Client: My target is a 2Fe-2S ferredoxin-type domain-containing protein from a Planctomycetota bacterium.

Target sequence: MSKITVISATETKVAEGNGSLLEVCYDHDLPIPFGCQSGKCGICTVKVVDGKLAETSRSEAAILEAFDCGEGVRLACQAHVAGDVVLEPING

Starting minibinder: GRITARIVKELPGTVPLSFFDENGNRVGRGSMERDDDDPTIWYPYAMVIKRLFRNEAIIDTDDPREIARVFLDMMRREAPQYDFRLN

Co-folded model of the target and the binder:
Amino acid sequence: MSKITVISATETKVAEGNGSLLEVCYDHDLPIPFGCQSGKCGICTVKVVDGKLAETSRSEAAILEAFDCGEGVRLACQAHVAGDVVLEPING
Amino acid sequence: GRITARIVKELPGTVPLSFFDENGNRVGRGSMERDDDDPTIWYPYAMVIKRLFRNEAIIDTDDPREIARVFLDMMRREAPQYDFRLN
């Protein structure tokens, strides 16, 4: 189990979880917005403020590049937990 | 105010969009996603100025500009304070 901290505009919320970040977010009601949940729409973009998530796949990286997302940004719906992490939603 | 959408990549079954304000600042991201089973069904998703847009549409064309235009029409109806335009 890893500690997941989400710092949104309205709240900071903490949960413990592993595996799919999408599932952890839904299970613990973490304040990250989701749209397509298939890694295409960019709604779930988060900045990794501290720690890391599991390695980014080639398909996720291509979408992040298309949306001009800088370094340290991930699609939360495609990411997997790989240790303690602090995340900040970009809100699209 | 005016919000300009831009198709950021050509992909089959997906029309990814970025949204910009009048000053050229990015204010949103989204896409139109085609249904896996019925190629005429599309699901628009976007977050623009922290506002979530999502819907379902039947679109009988492969033209990504027309597909994007359908979504922008829906967004105009939902948020008439914004003048959504396709770049």

How does the design sit?

Consultant: Mainly on its strands. Binder Gly30 makes a backbone hydrogen bond with target Cys41, flanked by binder Ser31 and Tyr45. Binder Val8, Pro16 and Arg29 gather around target Phe67, while binder Met47 covers target Pro33 and Ile43. None of these binders has been made or tested; structures and binding effects alike are predictions. Each variant is compared with the reference, the best design so far.

Client: Binder Arg29 touches target Phe67 and Gly92 and hydrogen-bonds to their backbones. Does the replacement Arg29Tyr leave binding intact?

Consultant: No, predicted binding suffers badly. Tyrosine lies against target Gly42, Phe67 and Asn91 without those hydrogen bonds, and binder Arg26 loses its salt bridge to target Asp68. A rigid ring may fit poorly here.

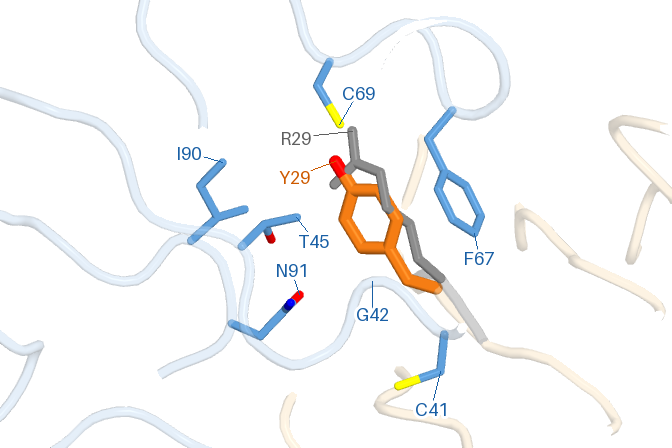
Arg29Tyr near target Gly42, Phe67 and Asn91, with the old side chain gray, the new one orange and target residues blue. In every panel, a dashed line is a polar contact in that particular model; only those that persist from model to model count as bonds in the text.

Client: Binder Leu52 grazes target Ile43. Classify the effect of Leu52Ala as increased, decreased or unchanged binding.

Consultant: Decreased, sharply, in the prediction. Alanine has no stable target contact, although binder Arg29 gains target Gly42. Leucine's bulk may support the interface more than its light contact suggests.

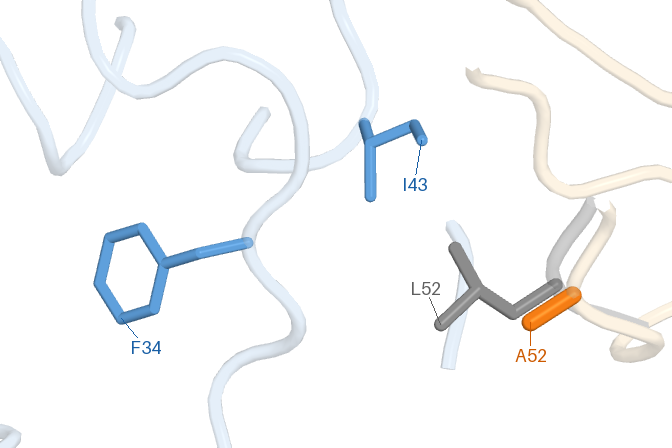
Leu52Ala beside target Phe34 and Ile43.

Client: Binder Arg26 bonds to target Phe67's backbone and pairs with Asp68; binder Glu33 rests on target Lys40. Rate Arg26Val with Glu33Tyr.

Consultant: Very harmful, most likely: no reliable binding arrangement is predicted. Both replacements remove a charge near an opposite target charge, but their effects can't be separated.

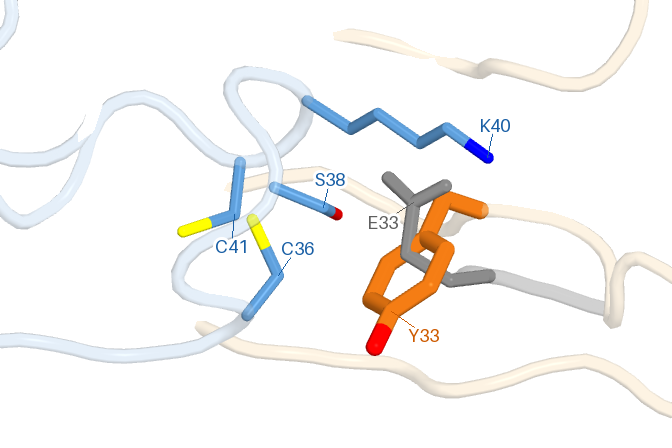
Glu33Tyr near target Cys36, Ser38, Lys40 and Cys41.

Client: Binder Leu17 just brushes target Phe67. Leu17Arg: keep or toss?

Consultant: Toss; modelled binding is far worse, with no trustworthy placement. Charge at this hydrophobic position might disturb the binder's own fold.

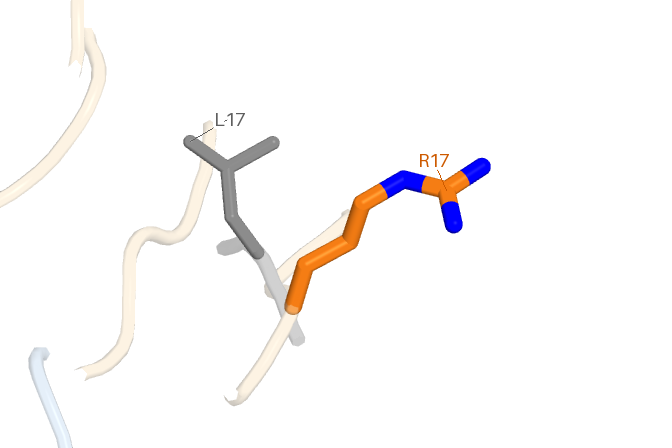
Leu17Arg overlaid on the reference pose, with no target residue close enough to draw.

Client: Binder Leu11 lightly touches target Ile63. Should I prioritize Leu11Ala?

Consultant: No, expected binding falls steeply. Alanine makes no lasting target contact, and binder Pro16 loses target Phe67. Leucine may brace that hydrophobic patch.

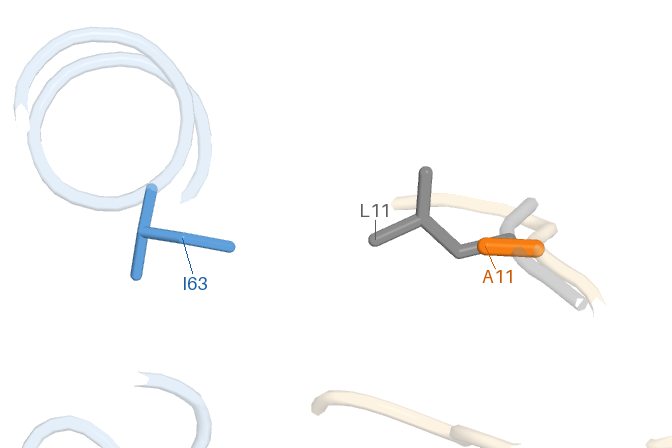
Leu11Ala beside target Ile63.

Client: Binder Val8 sits against target Ala66 and Phe67; binder Arg54 skims target Phe34 and Gly35. Does Val8Tyr with Arg54His leave binding intact?

Consultant: No, predicted binding is severely impaired, and the complex becomes uncertain. Tyrosine may crowd the target helix, or histidine may lack arginine's reach.

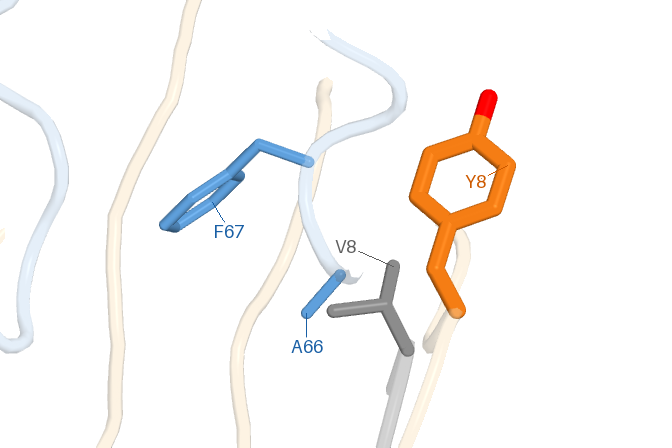
Val8Tyr beside target Ala66 and Phe67.

Client: Classify Arg29Tyr with Leu52Phe, changing the binder residues by target Phe67 and Ile43, respectively.

Consultant: Predicted binding is greatly decreased. Phenylalanine reaches target Gly35 and Ile43, but tyrosine sits as before and binder Arg26 again loses its salt bridge. Arg29Tyr fares badly alone, so this says little about phenylalanine.

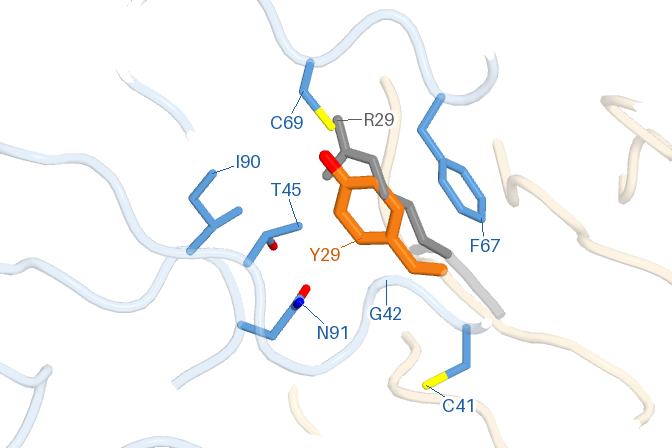
Arg29Tyr in the paired variant, near target Gly42, Phe67 and Asn91.

Client: Rate Arg29Met, which replaces the side chain bonding to the backbones of target Phe67 and Gly92.

Consultant: Beneficial, according to the prediction, and it becomes the reference. Methionine nestles against target Gly42, Phe67, Cys69 and Asn91. Binder Arg26 trades its salt bridge for a hydrogen bond to target Asp68's backbone. Thus neither that bridge nor Arg29's bonds seem essential; a flexible hydrophobic chain probably fits better than a ring.

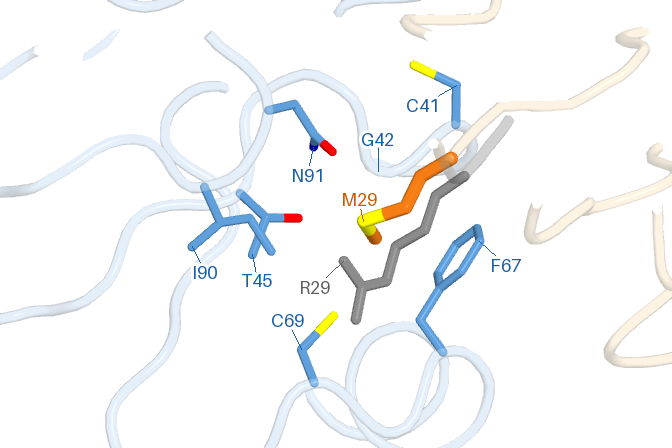
Arg29Met among target Gly42, Phe67, Cys69 and Asn91.

Client: Binder Met29 now occupies that site, and binder Tyr45 covers target Gly35, Cys36 and Cys41. Met29Ala with Tyr45Phe: keep or toss?

Consultant: Toss; predicted binding worsens greatly, with no dependable pose. Losing methionine's packing is a plausible cause, though tyrosine's hydroxyl goes too.

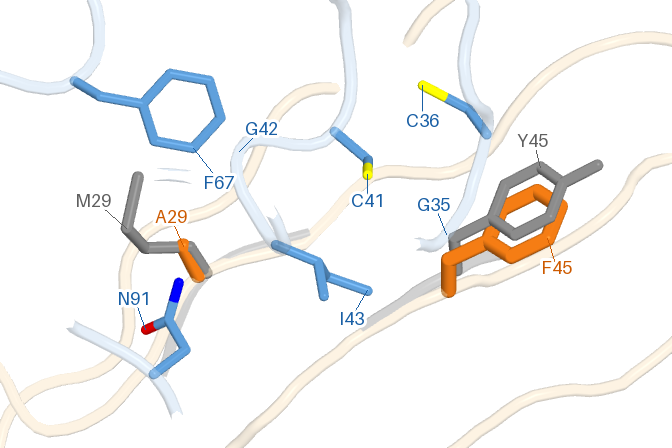
Met29Ala and Tyr45Phe near target Gly35, Cys36, Cys41, Gly42 and Phe67.

Client: Should I prioritize Val8Ile, where valine meets target Ala66 and Phe67?

Consultant: No particular reason; computed binding is about unchanged, so valine stays. Isoleucine touches target Asp68 instead. Binder Lys9 gains a salt bridge to target Glu65, and binder Leu11 gains target Ile63 and Ala66, but binder Arg26 loses its bond to target Asp68. These shifts may cancel.

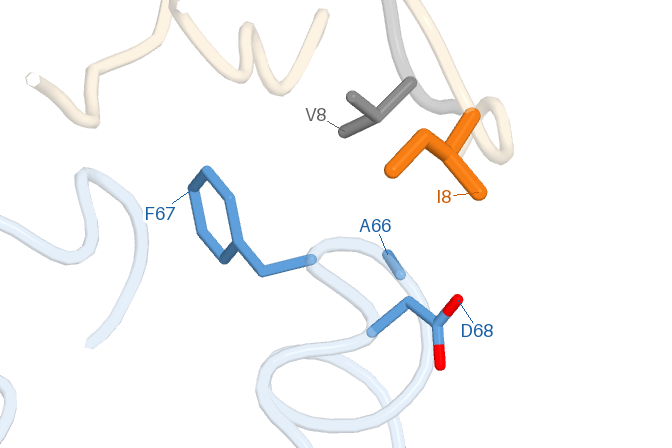
Val8Ile near target Ala66, Phe67 and Asp68.

Client: Binder Arg26 bonds to the backbones of target Phe67 and Asp68 and touches Cys69. Does Arg26Trp, together with Val8Ile by the target helix, leave binding intact?

Consultant: No, modelled binding deteriorates drastically, leaving no credible arrangement. Val8Ile alone is tolerated, so suspicion falls on tryptophan, which probably cannot reproduce arginine's hydrogen bonding.

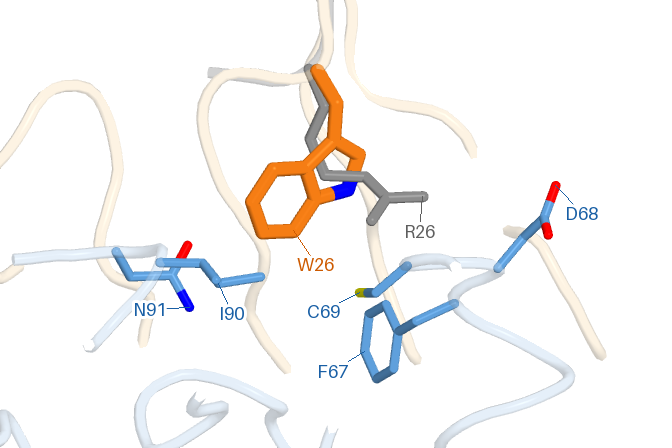
Arg26Trp overlaid on the reference pose, near target Phe67, Asp68 and Cys69.

Client: Binder Ser18 grazes target Phe67, and binder Glu33 meets target Lys40. Classify Ser18Arg with Glu33Lys.

Consultant: Expected binding is strongly decreased, and the placement is unreliable. The new lysine may repel target Lys40, but the added arginine could also be responsible.

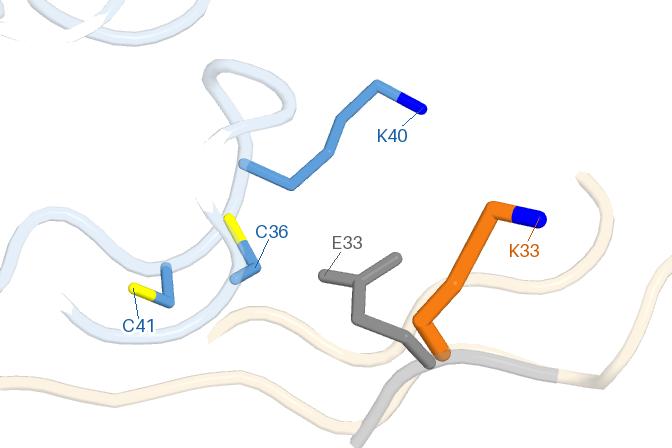
Glu33Lys overlaid on the reference pose, near target Cys36, Lys40 and Cys41.

Client: Binder Lys9 touches target Ala66; binder Met47 touches target Pro33, Ile43 and Asn91. Rate Lys9Arg with Met47Trp.

Consultant: Very harmful, the prediction suggests. Both keep their partners, and tryptophan even adds a hydrogen bond to target Asn91's backbone. The contacts don't explain the drop.

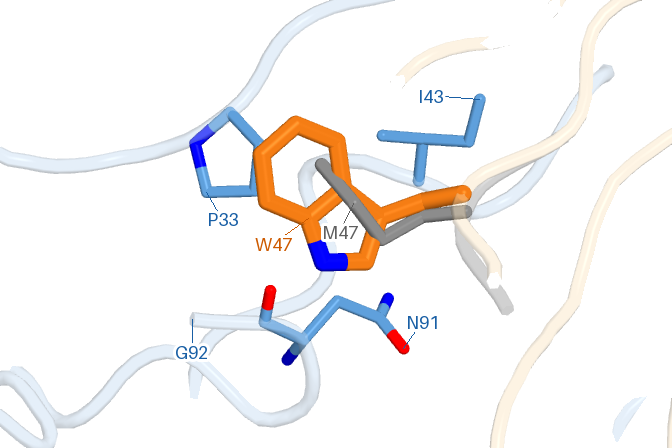
Met47Trp near target Pro33, Ile43 and Asn91.

Client: Binder Pro16 touches target Phe67; binder Tyr45 lies over target Gly35, Cys36 and Cys41. Pro16Leu with Tyr45Asn: keep or toss?

Consultant: Keep; predicted binding improves, making this the reference. Leucine spans target Lys40, Ile63 and Phe67, while asparagine retains tyrosine's partners. Binder Leu11 and Ser31 also gain target Lys40, and binder Glu33 hydrogen-bonds to target Ser38. Broader packing or a smaller residue over the cysteine loop might help; neither replacement can take sole credit.

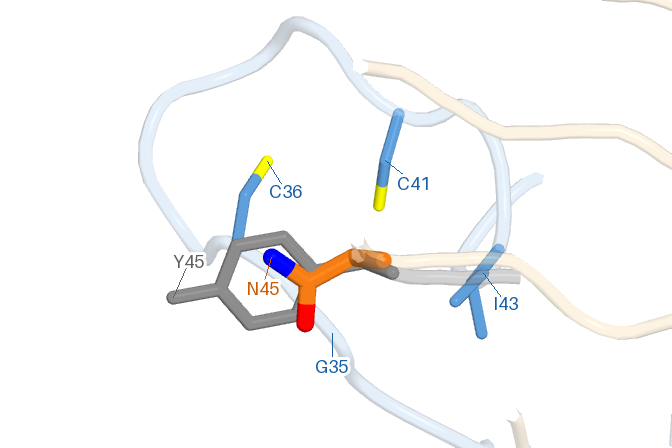
Tyr45Asn beside target Gly35, Cys36 and Cys41.

Client: Binder Ser31 contacts target Lys40 and Cys41; binder Lys50 skims target Ala9, Asn91 and Gly92. Should I prioritize Ser31Ala with Lys50Gly?

Consultant: No particular reason; modelled binding hardly moves, and the reference stands. Alanine keeps serine's partners, glycine has no consistent target contact, and binder Leu11 loses target Lys40. Those lost contacts seem dispensable here.

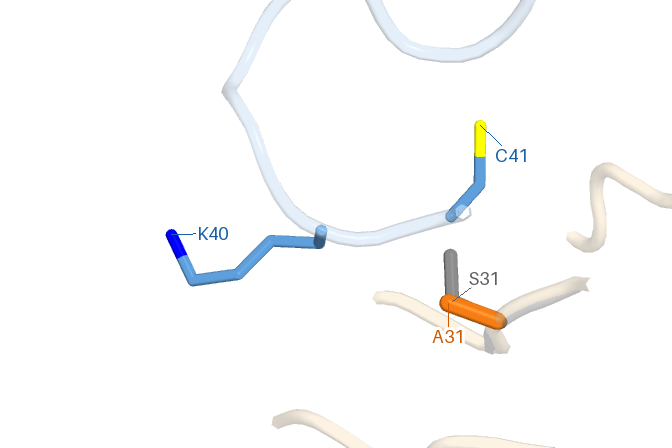
Ser31Ala, from the paired variant, beside target Lys40 and Cys41.

Client: Does Ser31Ala alone, at that same contact with target Lys40 and Cys41, leave binding intact?

Consultant: No, predicted binding drops heavily. Alanine keeps both partners, but binder Arg26 and Met29 lose target Cys69, and binder Asn45 loses target Gly35. Perhaps the binder shifts in a way that Lys50Gly offsets; the contacts don't show how.

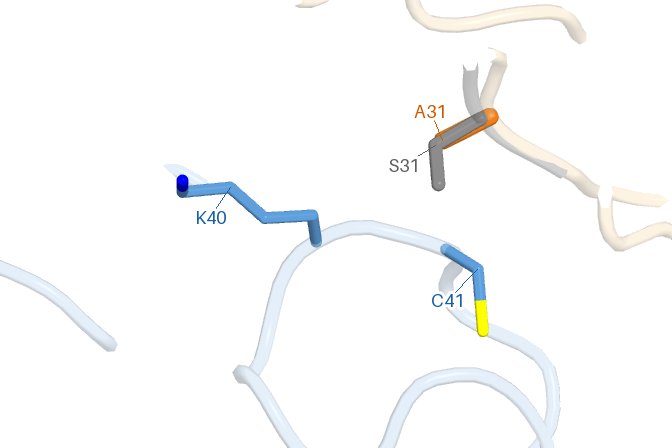
Ser31Ala alone beside target Lys40 and Cys41.

Client: Classify Leu52Met, where leucine only brushes target Ile43.

Consultant: Essentially unchanged in the prediction, so leucine stays. Methionine settles against target Ile43, probably supplying the hydrophobic bulk alanine lacks.

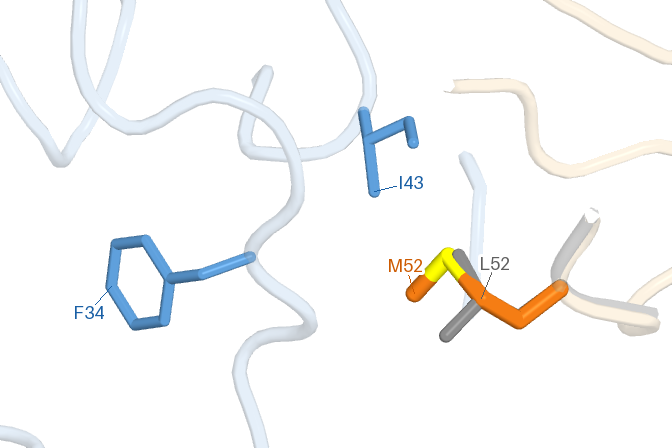
Leu52Met beside target Phe34 and Ile43.

Client: Which design comes out best?

Consultant: The one carrying Pro16Leu, Arg29Met and Tyr45Asn. Its predicted binding is far better than the starting design's, with a confidently modelled interface.

Final sequence: GRITARIVKELPGTVLLSFFDENGNRVGMGSMERDDDDPTIWYPNAMVIKRLFRNEAIIDTDDPREIARVFLDMMRREAPQYDFRLN

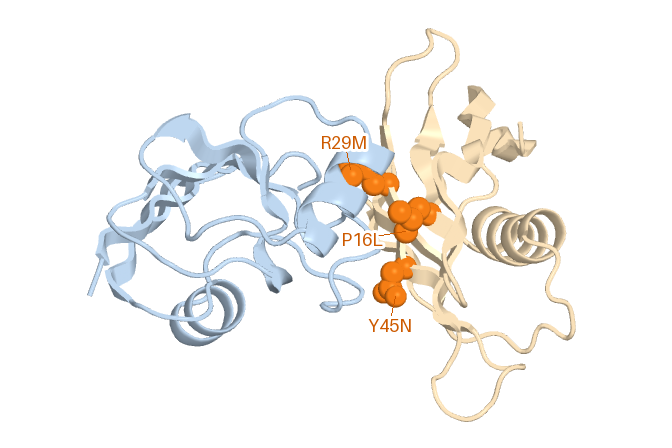
The final complex, with the target pale blue, the binder pale orange and side chains differing from the start as orange spheres.

Client: What does this target want from a binder?

Consultant: The predictions favor hydrophobic packing around target Phe67, with flexible methionine at binder position 29, leucine at 16, and valine or isoleucine at 8. Binder Arg26 supplies hydrogen bonds to the neighboring target backbone.

Along the target's cysteine loop, they favor binder Gly30's backbone bond to target Cys41, with small polar Ser31 and Asn45 alongside, and Glu33 by target Ser38 and Lys40. Asn45 and Leu16 are supported only as a pair. Near target Ile43, retain binder Met47 and leucine or methionine at 52; nearby, binder Arg54 bonds to target Phe34's backbone.

Avoid tyrosine at binder position 29, arginine at 17, and alanine at 11, at 52 or on its own at 31. Large rings at 8, 26 and 47 and lysine at 33 are suspect, though seen only in combinations. Light contact does not make a residue expendable, and an extra hydrogen bond does not guarantee better predicted binding.